Designing an antibody against ribosomal protein bL17

Our target is bL17, a protein of the large ribosomal subunit of Borreliella burgdorferi. The site combines β-strands, whose backbone offers hydrogen bonds, with a tyrosine-bearing loop.

Here is the target: MKTKLGFNRLSRKSSHRRALLKNMVISFFKHEKISSTKTKLFEVKRFAERLITRAKVDTVHNRRELSKFIHDKHILNKLFTKISPVFRQRSGGYTRMIKLGKRYGDAAEMAILELVEKPLKVE

We start from this antibody Fv: VH: QVQLVQSGAEVKKPGASVKVSCKAFGYTFTDSYMHWVRQAPGQGLEWVGWIKPKSGETNYAQKFQGRVTMTRDTSISTAYMELSRLRSDDTAVYYCARLPRGDYDEGDRDYWGQGTMVTVSS VL: DIQMTQSPSSVSASVGDRVTIACRASQSVQYLLNWYQQRPGKAPQLLIYAAIILHSGVPSRFSGSGSGTDFTLTINSLQPEDFATYYCQQISSGSPTFGGGTKLEIK

A model of the two together, with the target as the first chain:
């Protein structure tokens, strides 16, 4: 069974990676941009866009489900009330990646991830 | 709160060496590059080099190759820059700095030491 | 090492003016360029990163533009606290060098 051989190691790496990913996604929704390596931002992009799609329908059930991933109440509310509404007529492609180049030291490919539309303003 | 605290001002004669220290507080010293940047009176910033505190790997500006040595002691979270065969045009404020590399998990804010004045005069 | 050339070396302007400062790299650094502000007697402080992104807490009158080899810092509606020297720094592969600086003086 696959569970005996690899599940424990995958669970530990997955938990650490998921914690970093979660924090990066929260920061991305908070600041509407995030800078990192391109490989980390591909993961953030996929996760953030799934959350945007699910947050298009603002219900108690959906808020409860997404709160498992976004523990910050203010950012969760921003996602449902300010971010996802601007994307209702779009079926994907809510973010774009701006390539920055290779940085000194390790030559890692750097990028910025940003929303393609501005969130609704607080009036 | 991140803080970089440098050793005090130095007065040296031409031909001598100087070693400046930079102690890091408020973050894991081995997680970030440490830069050294100098500024002669009335002049611009000049990058001297960096050290990776974890490995000890260094990279120096071509101008300083053969005269500068950067080291660190990870047990006390301290970086060092030693400049040898000093001459009058080495008179400058020497800063240590933790500078951003554009990566979320390495931080996006710069932190600078207070600067160490090194005066080279006969 | 990549040479970074700033122009002008100094500029005099009045409060309320729009000021532009140029930075040129000897080879492409793509977007890997930072801008720093240094007030007299102080250490430098990050102003703009990734050529175009304002660092947290930086007033919106500051903006950055450009990529590759040619970059511009713009200050709209100059304020008295903007009297400082401005430096670009490339953080591309190799040695992360600074420009020579641009001193902004208030008339």
């Amino acid at each position: 069974m696959k569970t005996k051989l690899g599940f424990n190691r995958l669970s530990r790496k997955s938990s650490h990676r998921r914690a970093l990913l979660k924090n990066m996604v929260i920061s991305f929704f908070k600041h509407e941009k995030i800078s990192s390596t391109k490989t980390k931002l591909f993961e953030v992009k996929r996760f953030a866009e799934r959350l945007i799609t699910r947050a298009k329908v603002d219900t108690v059930h959906n808020r409860r489900e997404l709160s498992k991933f976004i523990h910050d109440k203010h950012i969760l509310n921003k996602l449902f009330t300010k971010i996802s509404p601007v994307f209702r007529q779009r079926s994907g492609g809510y973010t774009r990646m701006i390539k920055l180049g290779k940085r000194y030291g390790d030559a890692a490919e750097m990028a910025i991830l940003e929303l393609v539309e501005k969130p609704l303003k607080v009036e | 709160q991140v803080q970089l605290v440098q050793s005090g001002a130095e007065v040296k004669k031409p031909g001598a060496s100087v070693k400046v220290s930079c102690k890091a507080f408020g973050y894991t010293f081995t997680d970030s590059y440490m830069h050294w940047v100098r500024q002669a009176p009335g002049q611009g910033l000049e990058w001297v080099g960096w050290i990776k505190p974890k490995s000890g790997e260094t990279n120096y500006a071509q101008k300083f190759q053969g005269r500068v040595t950067m080291t660190r002691d990870t047990s006390i979270s301290t970086a060092y820059m030693e400049l040898s065969r000093l001459r009058s045009d080495d008179t400058a404020v020497y800063y240590c700095a933790r500078l951003p590399r554009g990566d979320y998990d390495e931080g996006d804010r710069d932190y600078w030491g207070q600067g160490t004045m090194v005066t080279v005069s006969s | 090492d990549i040479q970074m050339t700033q122009s002008p070396s100094s500029v005099s302007a009045s409060v309320g003016d729009r000021v532009t400062i140029a930075c040129r790299a000897s080879q492409s650094v793509q977007y890997l360029l930072n801008w720093y502000q240094q007030r007299p007697g102080k250490a430098p402080q990050l102003l703009i990163y990734a050529a175009i992104i304002l660092h947290s807490g930086v007033p919106s009158r500051f903006s950055g533009s450009g990529s590759g080899t040619d970059f511009t810092l713009t200050i709209n509606s100059l304020q008295p606290e903007d009297f400082a020297t401005y430096y670009c720094q490339q953080i591309s592969s190799g040695s992360p060098t600074f420009g020579g600086g641009t001193k902004l003086e208030i008339k």

HC and LC mark heavy- and light-chain residues, numbered sequentially along each chain rather than by an antibody scheme. Unlabelled residues belong to the target. Every structure and binding change here is computed by a model, not measured.

At the outset, HC Tyr33, HC His35, HC Trp50, HC Arg101, LC Ile91 and LC Pro96 gather around the target's Tyr104. The third heavy-chain loop, CDR-H3, runs along Ser35 and Ser36, while CDR-L1 covers Leu100 through Lys102. Each round modifies the best design so far, which we call the parent sequence.

1. We begin with HC Asp103Trp + LC Tyr31Asp + LC Ile91Trp, which the calculation strongly disfavors. In the parent sequence, HC Asp103 forms salt bridges with Lys40 and Arg103, LC Tyr31 rests on Leu100, and LC Ile91 lies against the target's Tyr104. The variant cannot be placed reliably, so we can only suspect the added bulk or the relocated charge.

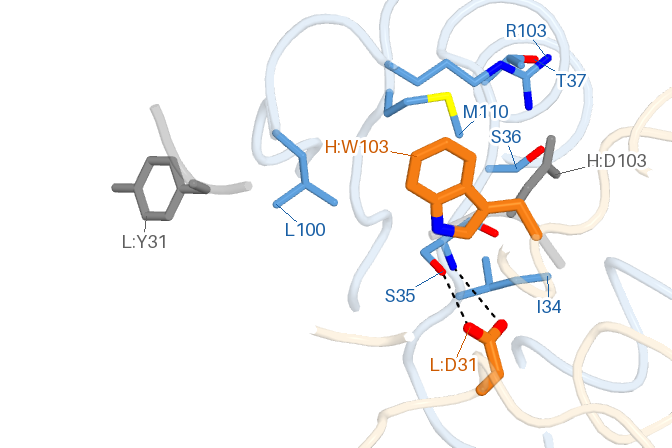
HC Asp103Trp and LC Tyr31Asp are shown with old side chains in gray, new ones in orange, and target residues including Ser36, Leu100 and Arg103 in blue. Dashes in these pictures mark polar contacts in a single prediction; the text counts only contacts that most of the models share.

2. With HC Lys52Thr + HC Arg101Tyr + HC Tyr104Thr, predicted affinity decreases sharply. The replacements remove the arginine that pairs with Asp106 and the ring that covers Leu20, Met24 and Ile34; HC Lys52 only grazes Gly105 to begin with. Again the modelled arrangement is too uncertain to tell us what the new side chains do.

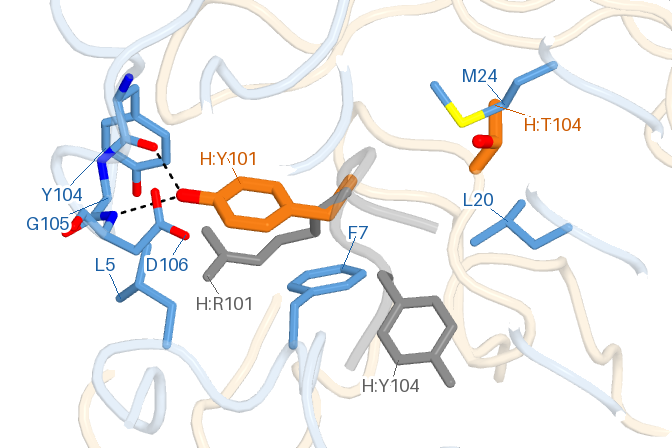
HC Arg101Tyr and HC Tyr104Thr appear with target Leu20, Met24, Tyr104 and Asp106, the old binder overlaid on the new pose.

3. HC Tyr33Pro + LC Gln30Gly + LC Ile91Gly is computed to be unfavorable. The proline still touches the target's Tyr104 but no longer reaches Gly105, and LC Gly30 leaves Gly101. LC Gly91 keeps its backbone hydrogen bond to the target tyrosine but has no side chain to lay against it. Thinner packing around this loop is a plausible cost.

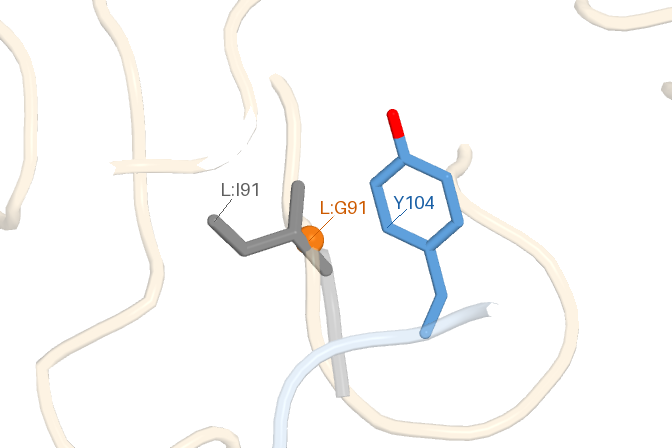
LC Ile91Gly is shown with the target's Tyr104.

4. LC Pro96Phe, on its own, is strongly disfavored by the calculation. The proline in CDR-L3 sits against the target's Tyr104, whereas the phenylalanine finds no lasting contact. HC Tyr33 also loses its packing on that tyrosine, and HC His35 its hydrogen bond. The large ring probably disturbs a pocket that both chains build together.

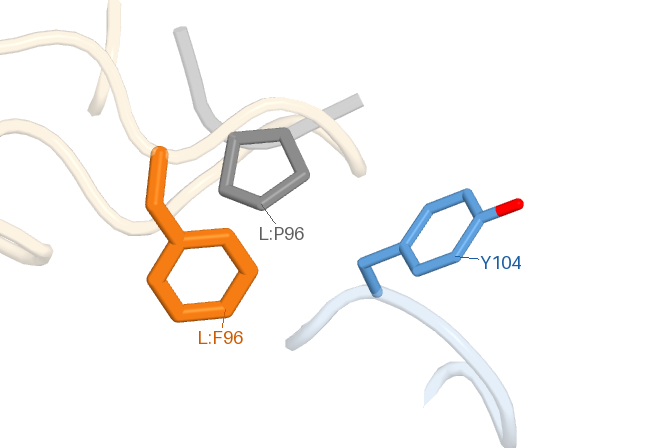
LC Pro96Phe is shown with the target's Tyr104.

5. For HC Asp103Ser + HC Glu106Tyr + LC Tyr49Gln, predicted affinity decreases. Removing the acids removes their salt bridges to the basic patch of Lys40 and Arg103. The new tyrosine settles on Asn23 and Ser27, while HC Tyr104 leaves Leu20 and Met24. The light-chain framework position has little contact before or after. Either lost charge pairing or a shifted CDR-H3 could be responsible.

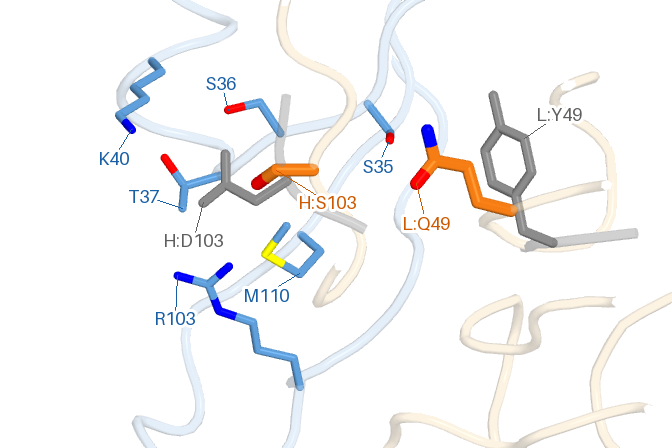
HC Asp103Ser and LC Tyr49Gln appear with target Ser35, Ser36, Lys40 and Arg103.

6. Now HC Tyr33Pro comes alone, and it is computed to be unfavorable. As in round 3, this CDR-H1 position keeps the target's Tyr104 and loses Gly105. HC Lys52 picks up Gly105, but HC Arg101 loses its hydrogen bond to the target tyrosine's backbone. We can infer that a broad aromatic ring covers this loop better than a small, constrained proline.

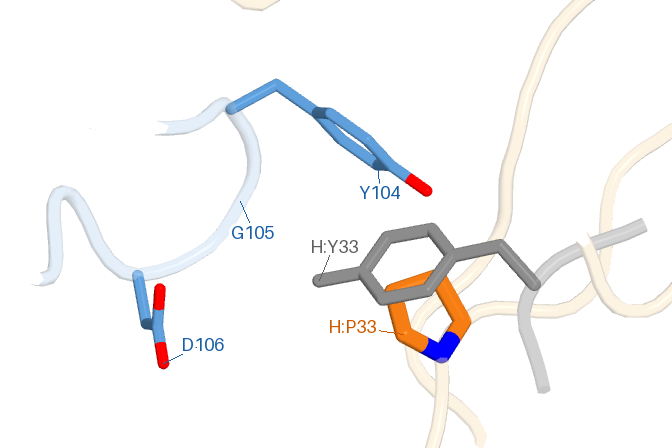
HC Tyr33Pro is shown with target Tyr104, Gly105 and Asp106.

7. HC Asp103Ile + LC Leu32Asn + LC Pro96Met brings a large decrease in predicted affinity. Isoleucine touches Arg103 but cannot pair with its charge. The polar asparagine gives up the leucine's seat on Leu100 through Lys102 and Met110. The methionine fails to hold the target's Tyr104, which also parts from HC Tyr33. Several regions suffer together, so we cannot single out a cause.

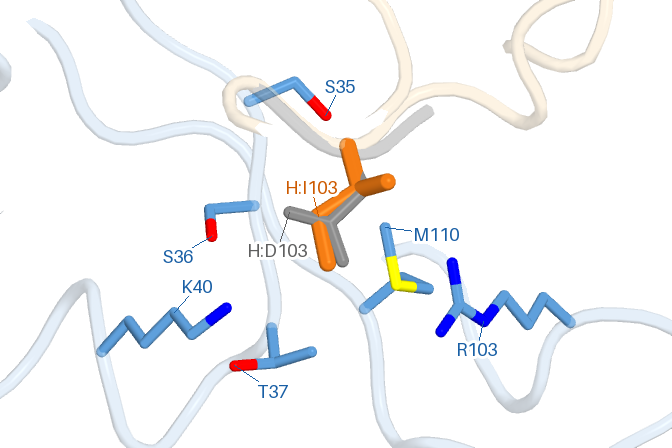
HC Asp103Ile appears with target Ser36, Thr37, Lys40, Arg103 and Met110.

8. HC Pro100Ile + HC Arg101Trp + HC Asp103Asn is disfavored by the calculation. The tryptophan still lies along the target's Arg103 and Tyr104, the asparagine bonds to Ser35 through its backbone, and the isoleucine adds hardly any contact. But the neutral side chains forfeit the salt bridges to Asp106, Lys40 and Arg103, and the new contacts apparently do not compensate.

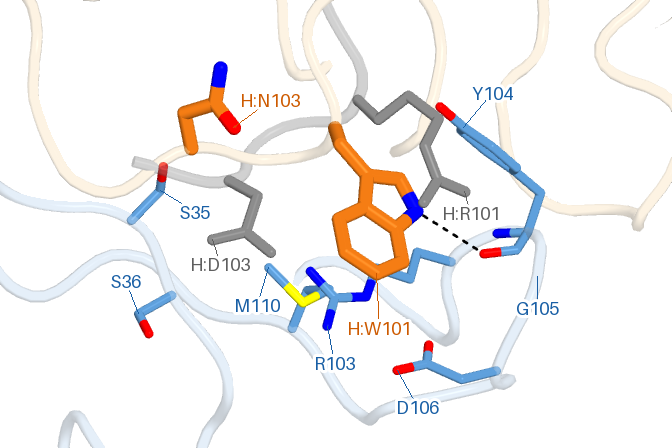
HC Arg101Trp and HC Asp103Asn appear with target Ser35, Arg103, Tyr104 and Asp106.

9. LC Gln30Gly alone leaves predicted affinity essentially unchanged. Its contact with Gly101 disappears, while LC Leu32 and HC Asp103 gain packing against Arg103. The glutamine therefore looks dispensable, but removing it brings no advantage, and the starting design remains the parent sequence.

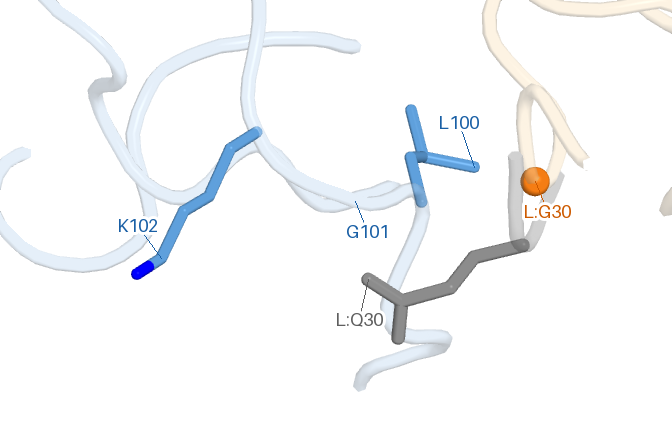
LC Gln30Gly is shown with target Leu100, Gly101 and Lys102.

10. With HC Ser32His + LC Val29Ile + LC Pro96Leu, predicted affinity increases, and all three replacements enter the parent sequence. Only LC Leu96 has substantial target contact, lying against Tyr104 as the proline does. A branched aliphatic side chain may fit this pocket better than the phenylalanine of round 4. Still, the contacts do not explain the gain, and the other replacements could act by shaping their loops.

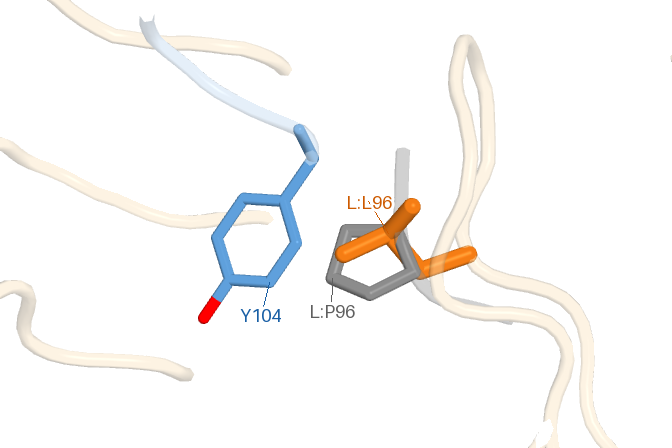
LC Pro96Leu is shown with the target's Tyr104.

11. HC Asp103Gln + HC Glu106Gln + LC Tyr31Met is computed to be unfavorable. HC Gln103 offers Arg103 a hydrogen bond in place of a salt bridge and loses Lys40, while HC Gln106 leaves Arg103 altogether. The methionine preserves the packing and backbone bond at Leu100 but loses Ile98. Neutralizing the acids may contribute, although neither is tested alone.

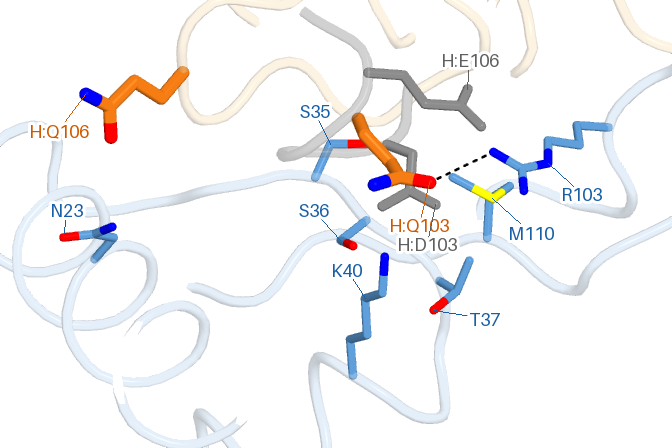
HC Asp103Gln and HC Glu106Gln appear with target Asn23, Ser36, Lys40 and Arg103.

12. HC Gly102Ala + HC Tyr104Phe + LC Leu32Gly is computed to be about neutral, so the parent sequence stays. Alanine keeps the backbone bonds to Ser35 and Ser36, and phenylalanine reproduces the tyrosine's contacts, suggesting that the hydroxyl matters little. LC Gly32 surrenders the leucine's packing, a loss perhaps offset by a new hydrogen bond from LC Gln30 to the backbone of Lys102.

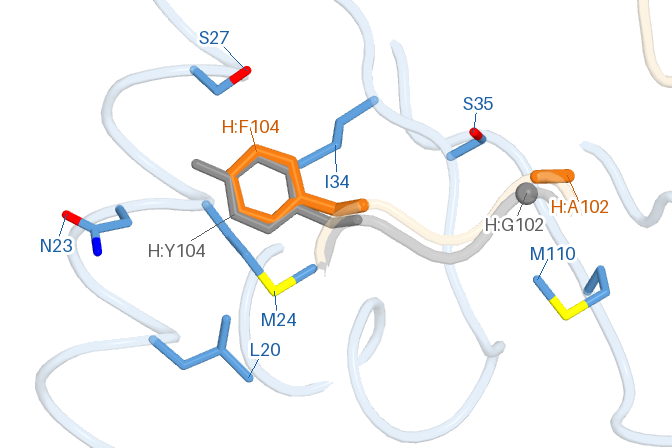
HC Tyr104Phe and HC Gly102Ala appear with target Leu20, Met24, Ile34 and Ser35.

13. Next is HC Arg101Gln + LC Ile91Phe + LC Ser92Met, which the calculation heavily disfavors. Glutamine retains the arginine's packing and its bond to the backbone of the target's Tyr104, but not the salt bridge to Asp106. LC Met92 loses the backbone bond to that same tyrosine. The phenylalanine adds contact with Arg103, yet may crowd the pocket.

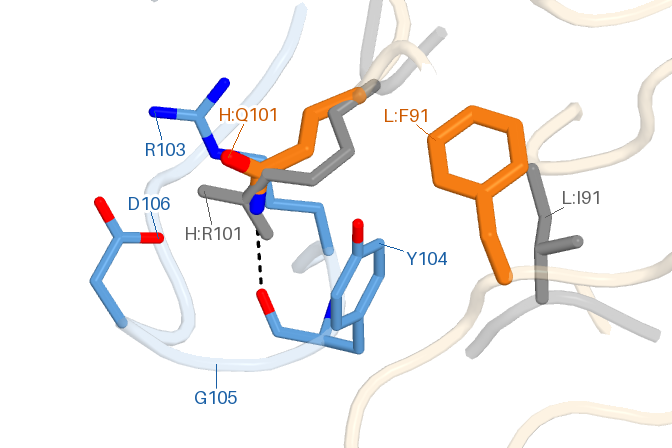
HC Arg101Gln and LC Ile91Phe appear with target Arg103 through Asp106.

14. With HC His35Trp + LC Ala50Ile + LC Leu96Tyr, predicted affinity decreases. Both new rings touch the target's Tyr104, but the histidine's hydrogen bond to it is gone. The isoleucine reaches Met110 as well as Leu100, while HC Gly102 loses its bonds to Ser35 and Ser36. The extra bulk may buy local contact at the expense of the overall fit.

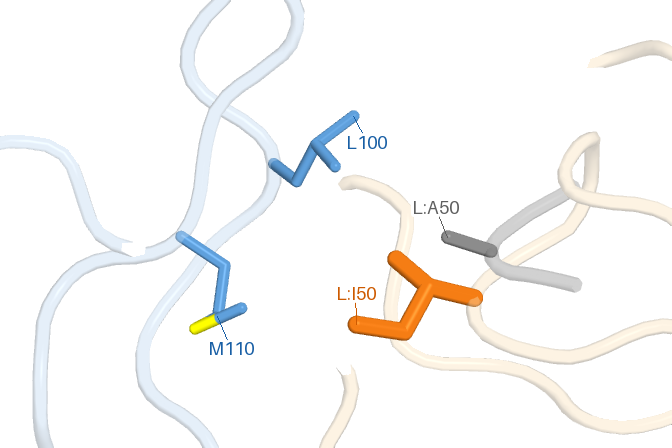
LC Ala50Ile is shown with target Leu100 and Met110.

15. LC Tyr31Gly is slightly favored by the calculation and joins the parent sequence. The ring's packing on Ile98 and Leu100 goes, but the backbone bond to Leu100 survives. LC Gln30 now meets Leu100, LC Ala50 reaches Ile112, and LC Ile91 regains its backbone bond to the target's Tyr104. Removing the ring may let the light chain settle more snugly.

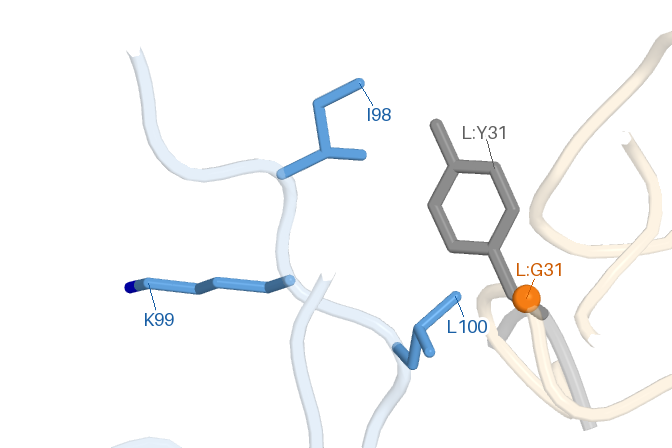
LC Tyr31Gly is shown with target Ile98, Lys99 and Leu100.

16. HC Tyr104Ser + HC Asp110Glu + LC Gly94Leu is computed to be unfavorable. Serine keeps Ile34 and adds a hydrogen bond to the backbone of Ser35, but gives up Leu20, Asn23, Met24 and Ser27. HC Glu110 stays clear of the target, and LC Leu94 only brushes its Tyr104. Meanwhile HC Glu106 loses its salt bridge to Arg103. We cannot separate these effects.

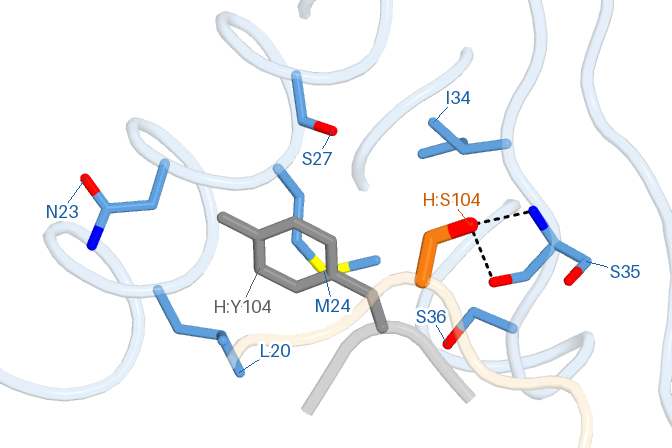
HC Tyr104Ser appears with target Leu20, Met24, Ile34 and Ser35.

17. HC Arg101Thr + LC Gly94Leu + LC Ser95Pro lowers predicted affinity. Threonine hydrogen-bonds to Arg103 but, being short and neutral, replaces neither the packing on the target's Tyr104 nor the salt bridge to Asp106. The leucine touches that tyrosine and Met1, while the proline has no stable partner. New bonds from CDR-H1 to Lys2, Lys4 and Asn8 suggest that the interface has rearranged.

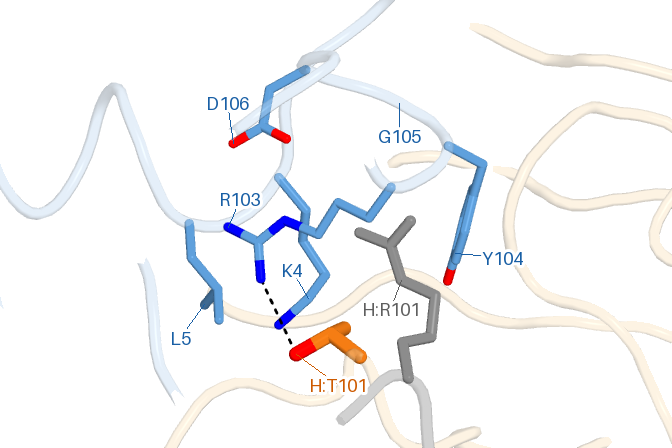
HC Arg101Thr appears with target Lys4, Arg103, Tyr104 and Asp106.

18. HC Tyr104Ser + HC Glu106Pro + LC Ile52Thr is favored by the calculation and becomes the parent sequence. The serine now hydrogen-bonds to both the backbone and side chain of Ser35. In CDR-L2, threonine trades packing on Ile112 for a hydrogen bond to Lys33. The proline has no lasting target contact, and the salt bridges from HC positions 103 and 106 vanish. Since the same serine appears in round 16, its company evidently matters. Proline may stiffen CDR-H3 in a suitable shape, but no replacement is isolated.

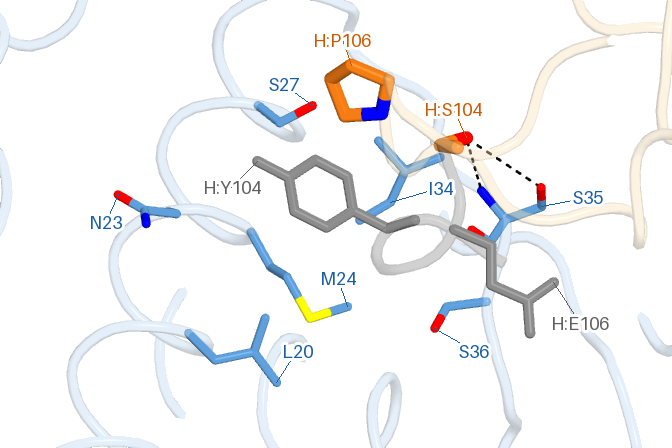
HC Tyr104Ser and HC Glu106Pro appear with target Asn23, Ser27, Ile34 and Ser35.

Round 18 gives us the best design overall, with a confidently modelled interface and a predicted affinity far above that of the start. It carries HC Ser32His + HC Tyr104Ser + HC Glu106Pro + LC Val29Ile + LC Tyr31Gly + LC Ile52Thr + LC Pro96Leu.

Here is its sequence: VH: QVQLVQSGAEVKKPGASVKVSCKAFGYTFTDHYMHWVRQAPGQGLEWVGWIKPKSGETNYAQKFQGRVTMTRDTSISTAYMELSRLRSDDTAVYYCARLPRGDSDPGDRDYWGQGTMVTVSS VL: DIQMTQSPSSVSASVGDRVTIACRASQSIQGLLNWYQQRPGKAPQLLIYAATILHSGVPSRFSGSGSGTDFTLTINSLQPEDFATYYCQQISSGSLTFGGGTKLEIK

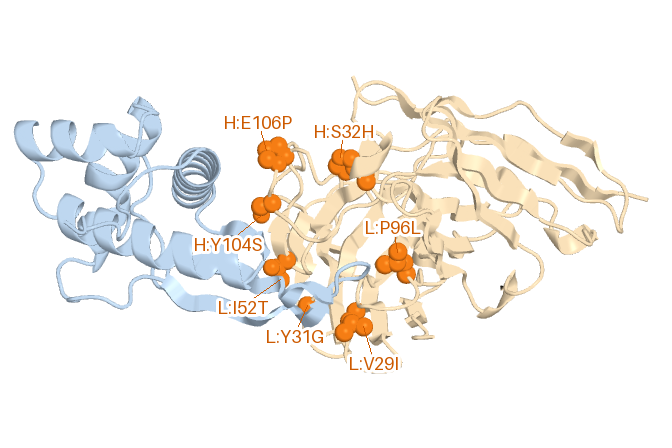
The whole final complex shows the target in pale blue, the binder in pale orange, and side chains that differ from the start as orange spheres.

So what does this target want? First, the predictions favor a fitted pocket around its Tyr104: aromatic walls from HC Tyr33 and HC Trp50, a hydrogen bond from HC His35, and aliphatic packing from LC Ile91 and LC Leu96. Beside it they favor the long, positive HC Arg101, which reaches Asp106. Every variant lacking that arginine is disfavored, though each carries other replacements.

Along the strands, the predictions favor hydrogen bonds from small residues: LC Gly31 to Leu100 and, in combination, HC Ser104 to Ser35 and LC Thr52 to Lys33, accompanied by HC Pro106. LC Leu32, LC Ala50 and LC Ile53 supply nonpolar cover nearby. HC Asp103 is best retained on this evidence, although its salt bridges are not essential in the model.

What the predictions most clearly advise against is proline at HC 33 and phenylalanine at LC 96, each tested alone. More tentatively, they disfavor large rings at HC 35 and LC 91, where added bulk may crowd the target's tyrosine.